Scientist: The target is a bacterial HMA domain-containing protein: MTEITLSVPEIHCRHCKMSIEWAASAVPGVTRAEVDIPSATVALAFEPPATLGQIVAAIEGEGYAVPAQG

The starting minibinder is: SMFEKVLDELLTLVIEAAGDPEEIKKAVRNVIKKNRLPKRQAIVLIKSAIDEVEDSDLPKETIKRIVKALEDVLEEVKAQ

Structure prediction before any mutation:
Amino acid sequence: MTEITLSVPEIHCRHCKMSIEWAASAVPGVTRAEVDIPSATVALAFEPPATLGQIVAAIEGEGYAVPAQG
Amino acid sequence: SMFEKVLDELLTLVIEAAGDPEEIKKAVRNVIKKNRLPKRQAIVLIKSAIDEVEDSDLPKETIKRIVKALEDVLEEVKAQ
Repeated sequence: MTEITLSVPEIHCRHCKMSIEWAASAVPGVTRAEVDIPSATVALAFEPPATLGQIVAAIEGEGYAVPAQG
Repeated sequence: SMFEKVLDELLTLVIEAAGDPEEIKKAVRNVIKKNRLPKRQAIVLIKSAIDEVEDSDLPKETIKRIVKALEDVLEEVKAQ
């Protein structure tokens, strides 16, 4: 099982939280997806067949940029 | 977004069925089935619908009826 926290700076409201958690939860193998609005982060837990790339693509599909490290 | 589309569909059906808790529950189950939502996605969707109904300008008794039925289906999905 993999646990990762993503920074998603565009998170600022309840709708962002709901949309992102919903999108990540569509990916088979995701066991936890929790947005923290104050820190603009997504806490993820996942296992195969889920990959980080699939989860990021799902979040971007809802319209939220997921920046690379920087 | 797909989330907004699915949530809007659910809210429309739930509000139309607001007079009958069993029709509300049926509407939720049908949206889950139609969209092939996995358990975790369905849980997020139902919670989101509860939040939207609680924030609406619907009559207070209508809100209570809808929320109770949504909570019943939420527990049903969690138990699967």

Colleague: Every structure and change in binding here is a prediction, not a measurement.

Scientist: Would the binder bind better or worse after S1D?

Colleague: Far worse, the prediction says. The binder's N-terminal Ser1 lies against the target's Glu62 and hydrogen-bonds to it. With aspartate, the binder cannot be placed reliably, perhaps because the negative charges repel.

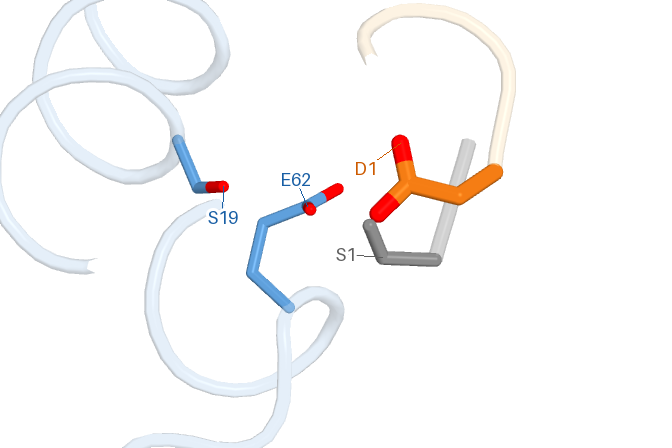
S1D beside target Ser19 and Glu62, with the old side chain gray, the new one orange and target residues blue. The close-ups each come from a single predicted structure, whose polar contacts are dashed; the description keeps to bonds found in a majority of the models.

Scientist: Is D51A likely to strengthen binding?

Colleague: Yes, that is the prediction, and it becomes the incumbent. Asp51, in the binder's third helix, only grazes target Arg14 and Met18, whereas alanine settles against Arg14. The aspartate forms no salt bridge, so removing it may spare the cost of partly burying a charge.

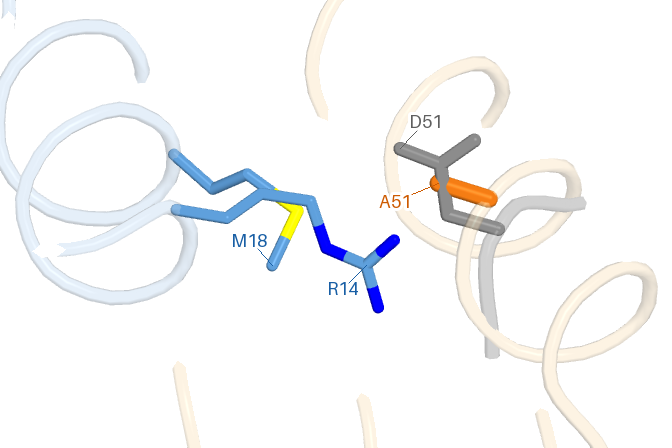
D51A beside target Arg14 and Met18.

Scientist: Weaker or stronger: the binder with Q41L?

Colleague: Much weaker, as modelled. Gln41, in the binder's third helix, rests against target Trp22, Ser25 and Ala26 and hydrogen-bonds to the Trp22 backbone. Leucine's side chain cannot make that bond, which may be why no convincing complex emerges.

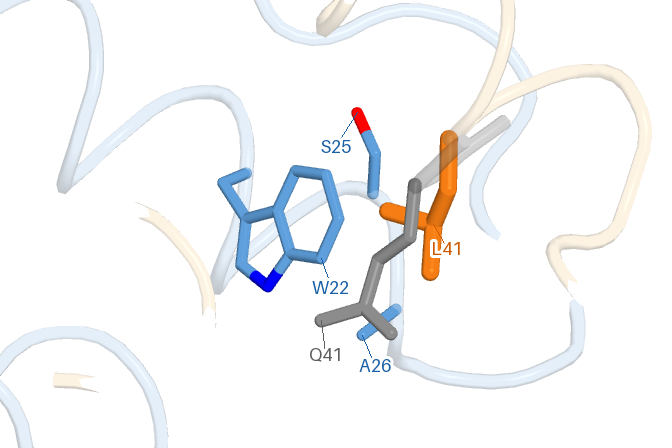
Q41L beside target Trp22, Ser25 and Ala26.

Scientist: True or false: with D8S, the binder no longer binds as well as the incumbent.

Colleague: False; predicted binding is about the same. Neither residue at this spot in the binder's first helix keeps contact with the target. Asp8 stays.

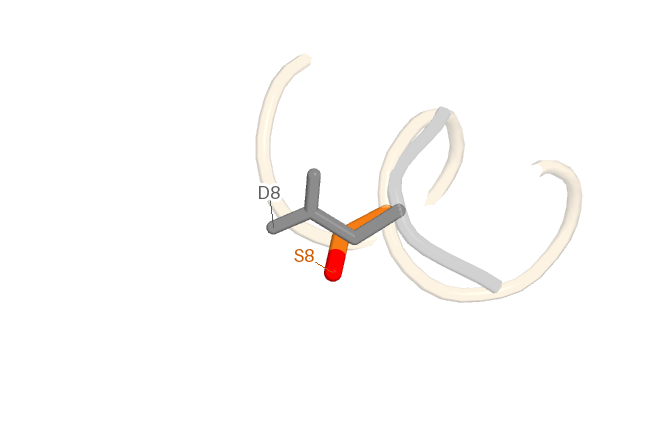
D8S, with no target residue close enough to draw.

Scientist: Would binding be better or worse after E23K+R40K+Q41P?

Colleague: Worse, by the prediction. Binder Arg40 hydrogen-bonds to the backbone of target Val30 and Thr31; lysine merely touches Thr31. Proline keeps Gln41's packing but loses its bond to target Trp22, which binder Leu37 now contacts. Position 23, in the binder's second helix, stays out of the interface. The lost bonds are plausible causes, but this trial cannot separate the mutations.

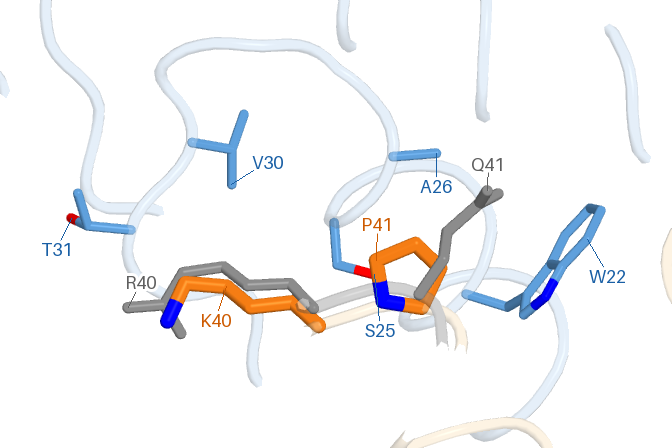
Q41P and R40K beside target Trp22, Ser25, Ala26, Val30 and Thr31.

Scientist: Is D55G likely to strengthen binding?

Colleague: No, it is expected to weaken it. Asp55, in the binder's third helix, forms a salt bridge with target Arg14. Glycine makes no lasting contact and may also loosen the helix.

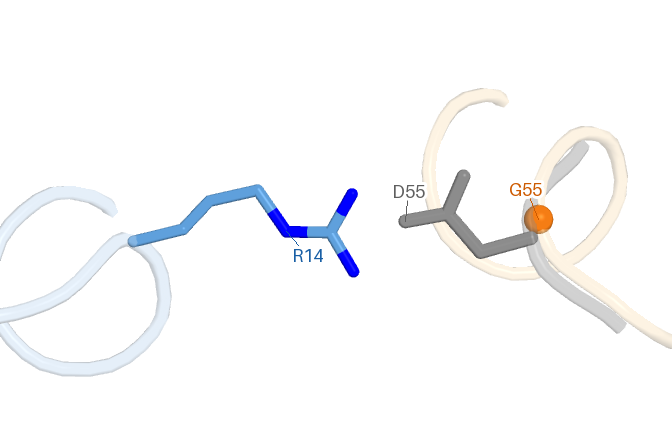
D55G beside target Arg14.

Scientist: Weaker or stronger with V44I?

Colleague: Weaker, as computed. Either side chain, on the binder's third helix, sits against target Glu21 and Trp22, so the contacts don't explain the loss. There may be little room for another methyl group.

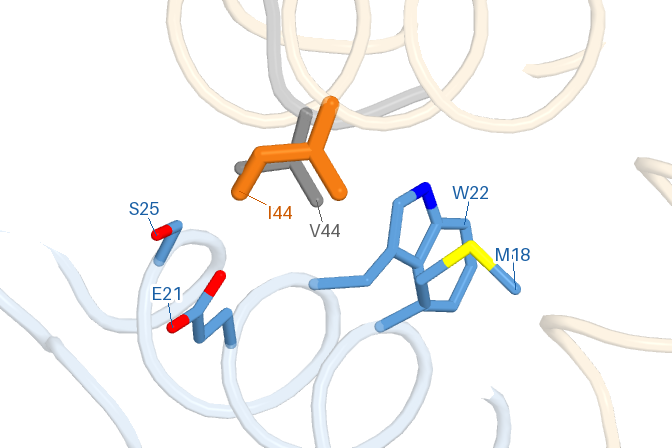
V44I beside target Met18, Glu21, Trp22 and Ser25.

Scientist: True or false: with E4T+P38F+Q41I, binding falls short of the incumbent's.

Colleague: True, predicted binding falls far short, with no dependable placement. In the incumbent, Glu4 hydrogen-bonds to target His15, the loop residue Pro38 skims target Ser25 and Ala26, and Gln41 bonds to the target backbone. Losing glutamine could be enough, judging by Q41L, but the other mutations may contribute.

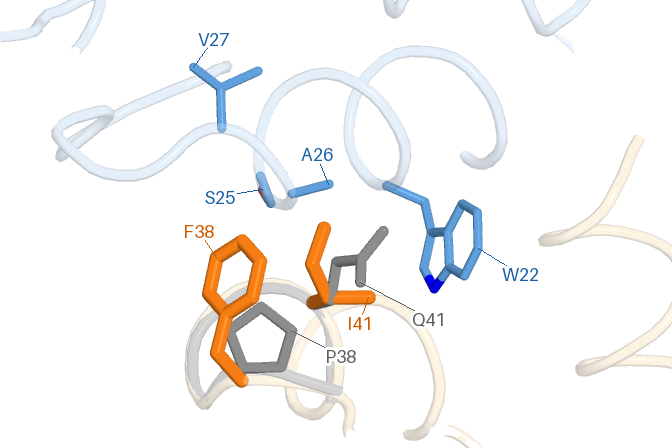
Q41I and P38F, laid onto the earlier design's pose, beside target Trp22, Ser25, Ala26 and Val27.

Scientist: Would the binder do better or worse after R40Q?

Colleague: Far worse, in the prediction. Glutamine, early in the binder's third helix, touches target Ser25 and Thr31 but loses arginine's bonds to the Val30 and Thr31 backbone. Binder Phe3 also leaves target His15. Since lysine misses those bonds too, they probably need arginine's long reach and guanidinium group.

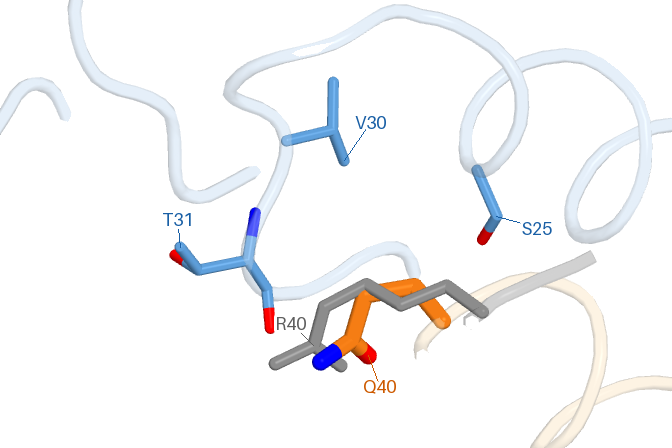
R40Q beside target Ser25, Val30 and Thr31.

Scientist: Is L37M likely to strengthen binding?

Colleague: Yes, predicted binding improves, and it joins D51A in the incumbent. Leu37, in a binder loop, hardly reaches target Trp22; the longer, more flexible methionine lies against it. Binder Pro38 also gains contact with target Ala26. That packing seems to outweigh the loss of binder Phe3's and Glu4's interactions with target His15, and of binder Arg40's bond to target Val30.

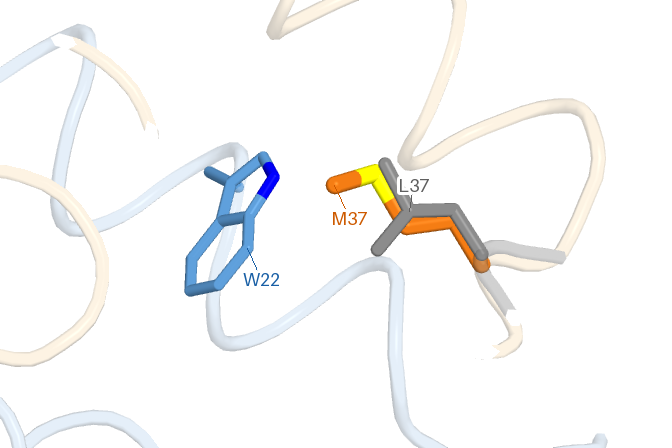
L37M beside target Trp22.

Scientist: Weaker or stronger: the binder with E52D?

Colleague: Weaker, as modelled. Either acid, on the binder's third helix, forms a salt bridge with target Arg14. Elsewhere, binder Val44 gains target Met18 while binder Pro38 loses target Ala26. The shorter side chain may shift the binder to keep the bridge, though the contacts leave the cause unclear.

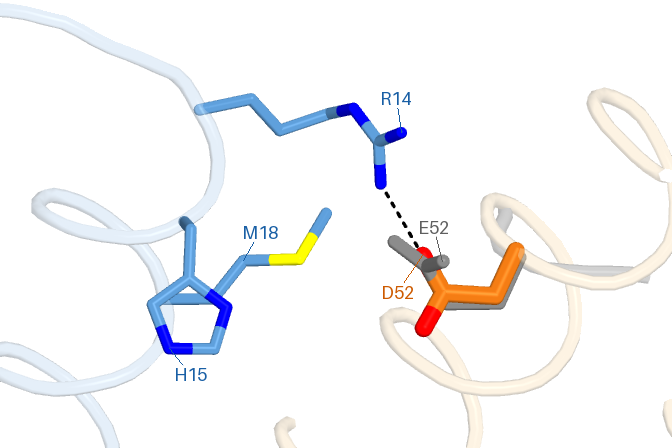
E52D beside target Arg14, His15 and Met18.

Scientist: True or false: Q41N binds less well than the incumbent.

Colleague: True; it is predicted to bind far less well, with no trustworthy bound arrangement. Asparagine keeps the amide but is a carbon shorter, probably too short to bond to the target's Trp22 backbone. Polarity alone appears insufficient.

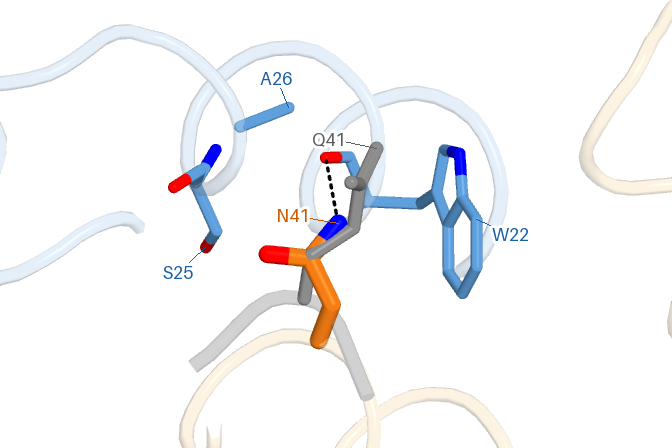
Q41N beside target Trp22, Ser25 and Ala26.

Scientist: Would binding be better or worse after F3L?

Colleague: Far worse, as computed. Phe3, in the binder's first helix, nestles among target Met18, Ser19 and Trp22, while its backbone hydrogen-bonds to target Glu62. With leucine the binder's position becomes uncertain, suggesting that a smaller hydrophobic group cannot replace the aromatic ring.

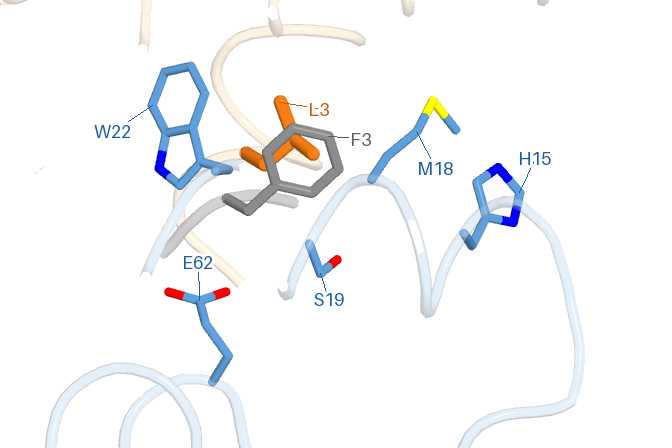
F3L beside target His15, Met18, Ser19, Trp22 and Glu62.

Scientist: Is A51L likely to strengthen binding?

Colleague: No, it is predicted to be neutral. Binder Ala51 now only brushes target Arg14. Leucine makes fuller contact, and binder Phe3 and Glu4 regain target His15, yet these additions bring no clear benefit. Alanine stays.

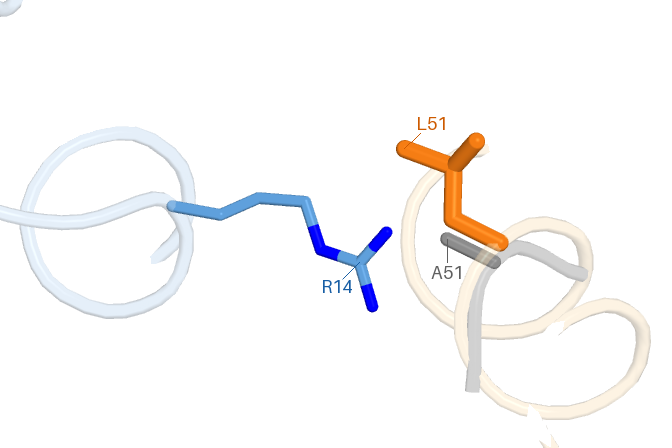
A51L beside target Arg14.

Scientist: Weaker or stronger with F3K?

Colleague: Much weaker, by the prediction, and no reliable complex appears. Lysine removes the ring and would bring a charge to the nonpolar surface of target Met18 and Trp22. Together with leucine's result, that suggests both shape and hydrophobicity matter.

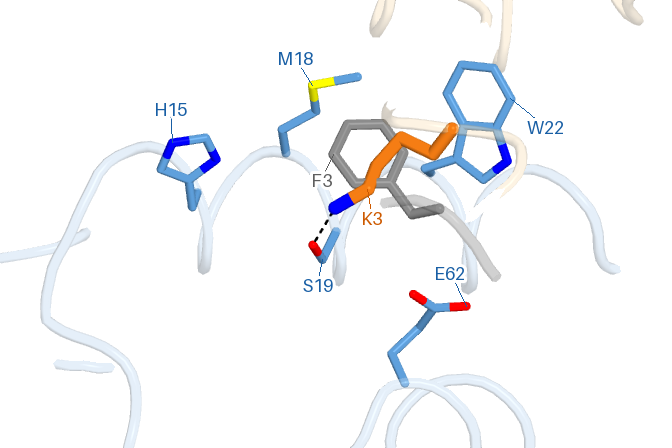
F3K beside target His15, Met18, Ser19, Trp22 and Glu62.

Scientist: True or false: with A51V, the binder no longer matches the incumbent.

Colleague: False; it is expected to bind about as well, so alanine stays. Valine contacts target Arg14 and Met18, and binder Arg40 regains its bond to target Val30. With alanine, leucine and valine comparable, the earlier gain probably comes from removing aspartate.

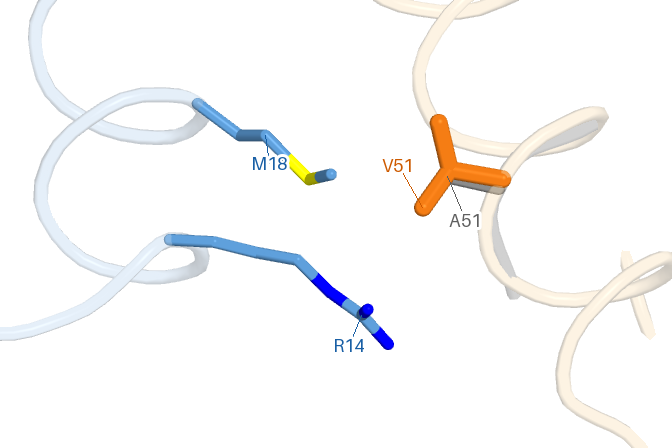
A51V beside target Arg14 and Met18.

Scientist: Would the binder bind better or worse after S48E?

Colleague: Far worse, as modelled. Ser48, in the binder's third helix, sits against target Met18. Glutamate keeps that contact and adds a salt bridge to target Arg14, while binder Glu4 regains target His15. But binder Met37, Pro38 and Val44 lose target Trp22, Ala26 and Glu21, respectively. The larger side chain may pry that end of the interface open.

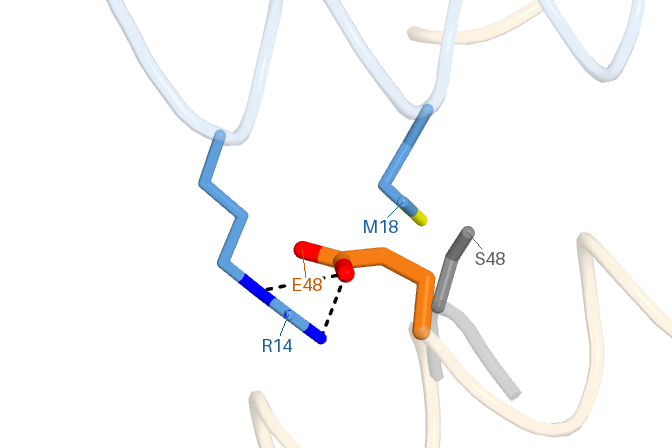
S48E beside target Arg14 and Met18.

Scientist: Is V6I+L45F+D55E likely to strengthen binding?

Colleague: Yes, the prediction favors it, and all three are kept. In the binder's first helix, Ile6 retains valine's contact with target Trp22. In its third, Phe45 lies against that tryptophan, which leucine scarcely reaches, and Glu55 preserves the salt bridge to target Arg14. Binder Arg40 regains target Val30, and binder Glu52 now touches target His15. Fuller packing around Trp22 is a plausible reason, but no single mutation can take the credit.

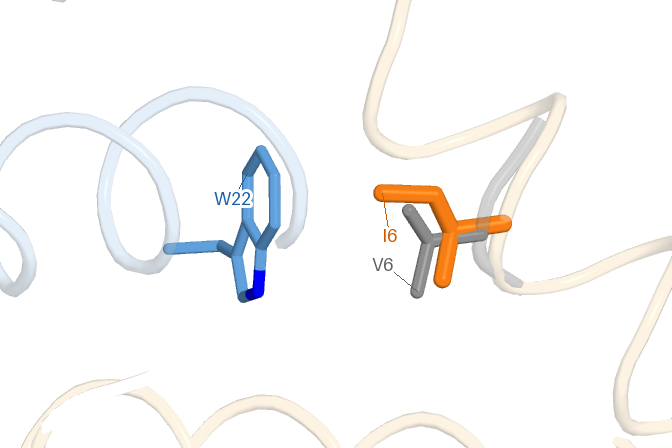
V6I beside target Trp22.

Scientist: Which design is best overall?

Colleague: The one with V6I+L37M+L45F+D51A+D55E, which has a confidently modelled interface and is predicted to bind far better than the start: SMFEKILDELLTLVIEAAGDPEEIKKAVRNVIKKNRMPKRQAIVFIKSAIAEVEESDLPKETIKRIVKALEDVLEEVKAQ

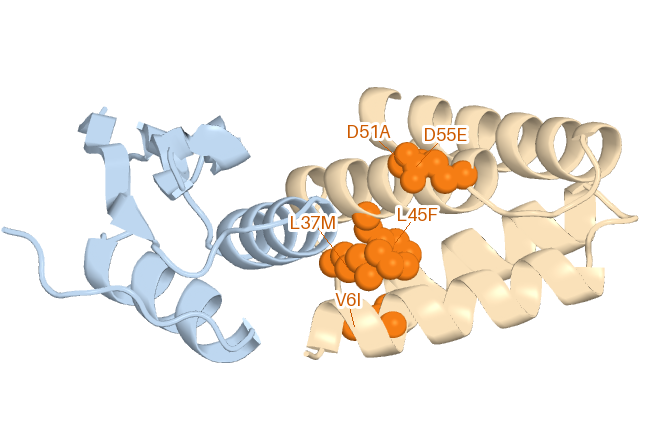
The final complex, with the target pale blue, the binder pale orange and side chains that differ from the start as orange spheres.

Scientist: So what does this target want from a binder?

Colleague: The predictions favor a nonpolar enclosure for target Trp22, built from binder Met2, Phe3, Ile6, Met37, Val44 and Phe45. Fit matters: position 3 prefers its aromatic ring, and position 44 prefers valine to isoleucine.

They also favor polar side chains with suitable reach. Binder Gln41 bonds to the target backbone at Trp22, and binder Arg40 does so at Val30 and Thr31. Binder Ser1 pairs with target Glu62, and binder Glu52 and Glu55 with target Arg14. Nearby, binder position 48 suits a small serine, and position 51 accepts alanine, valine or leucine.

The predictions argue against acids at binder positions 1, 48 and 51, replacing Phe3, Arg40 or Gln41, shortening Glu52, and putting glycine at 55. An added contact, even a salt bridge, need not help, especially if packing around Trp22 suffers.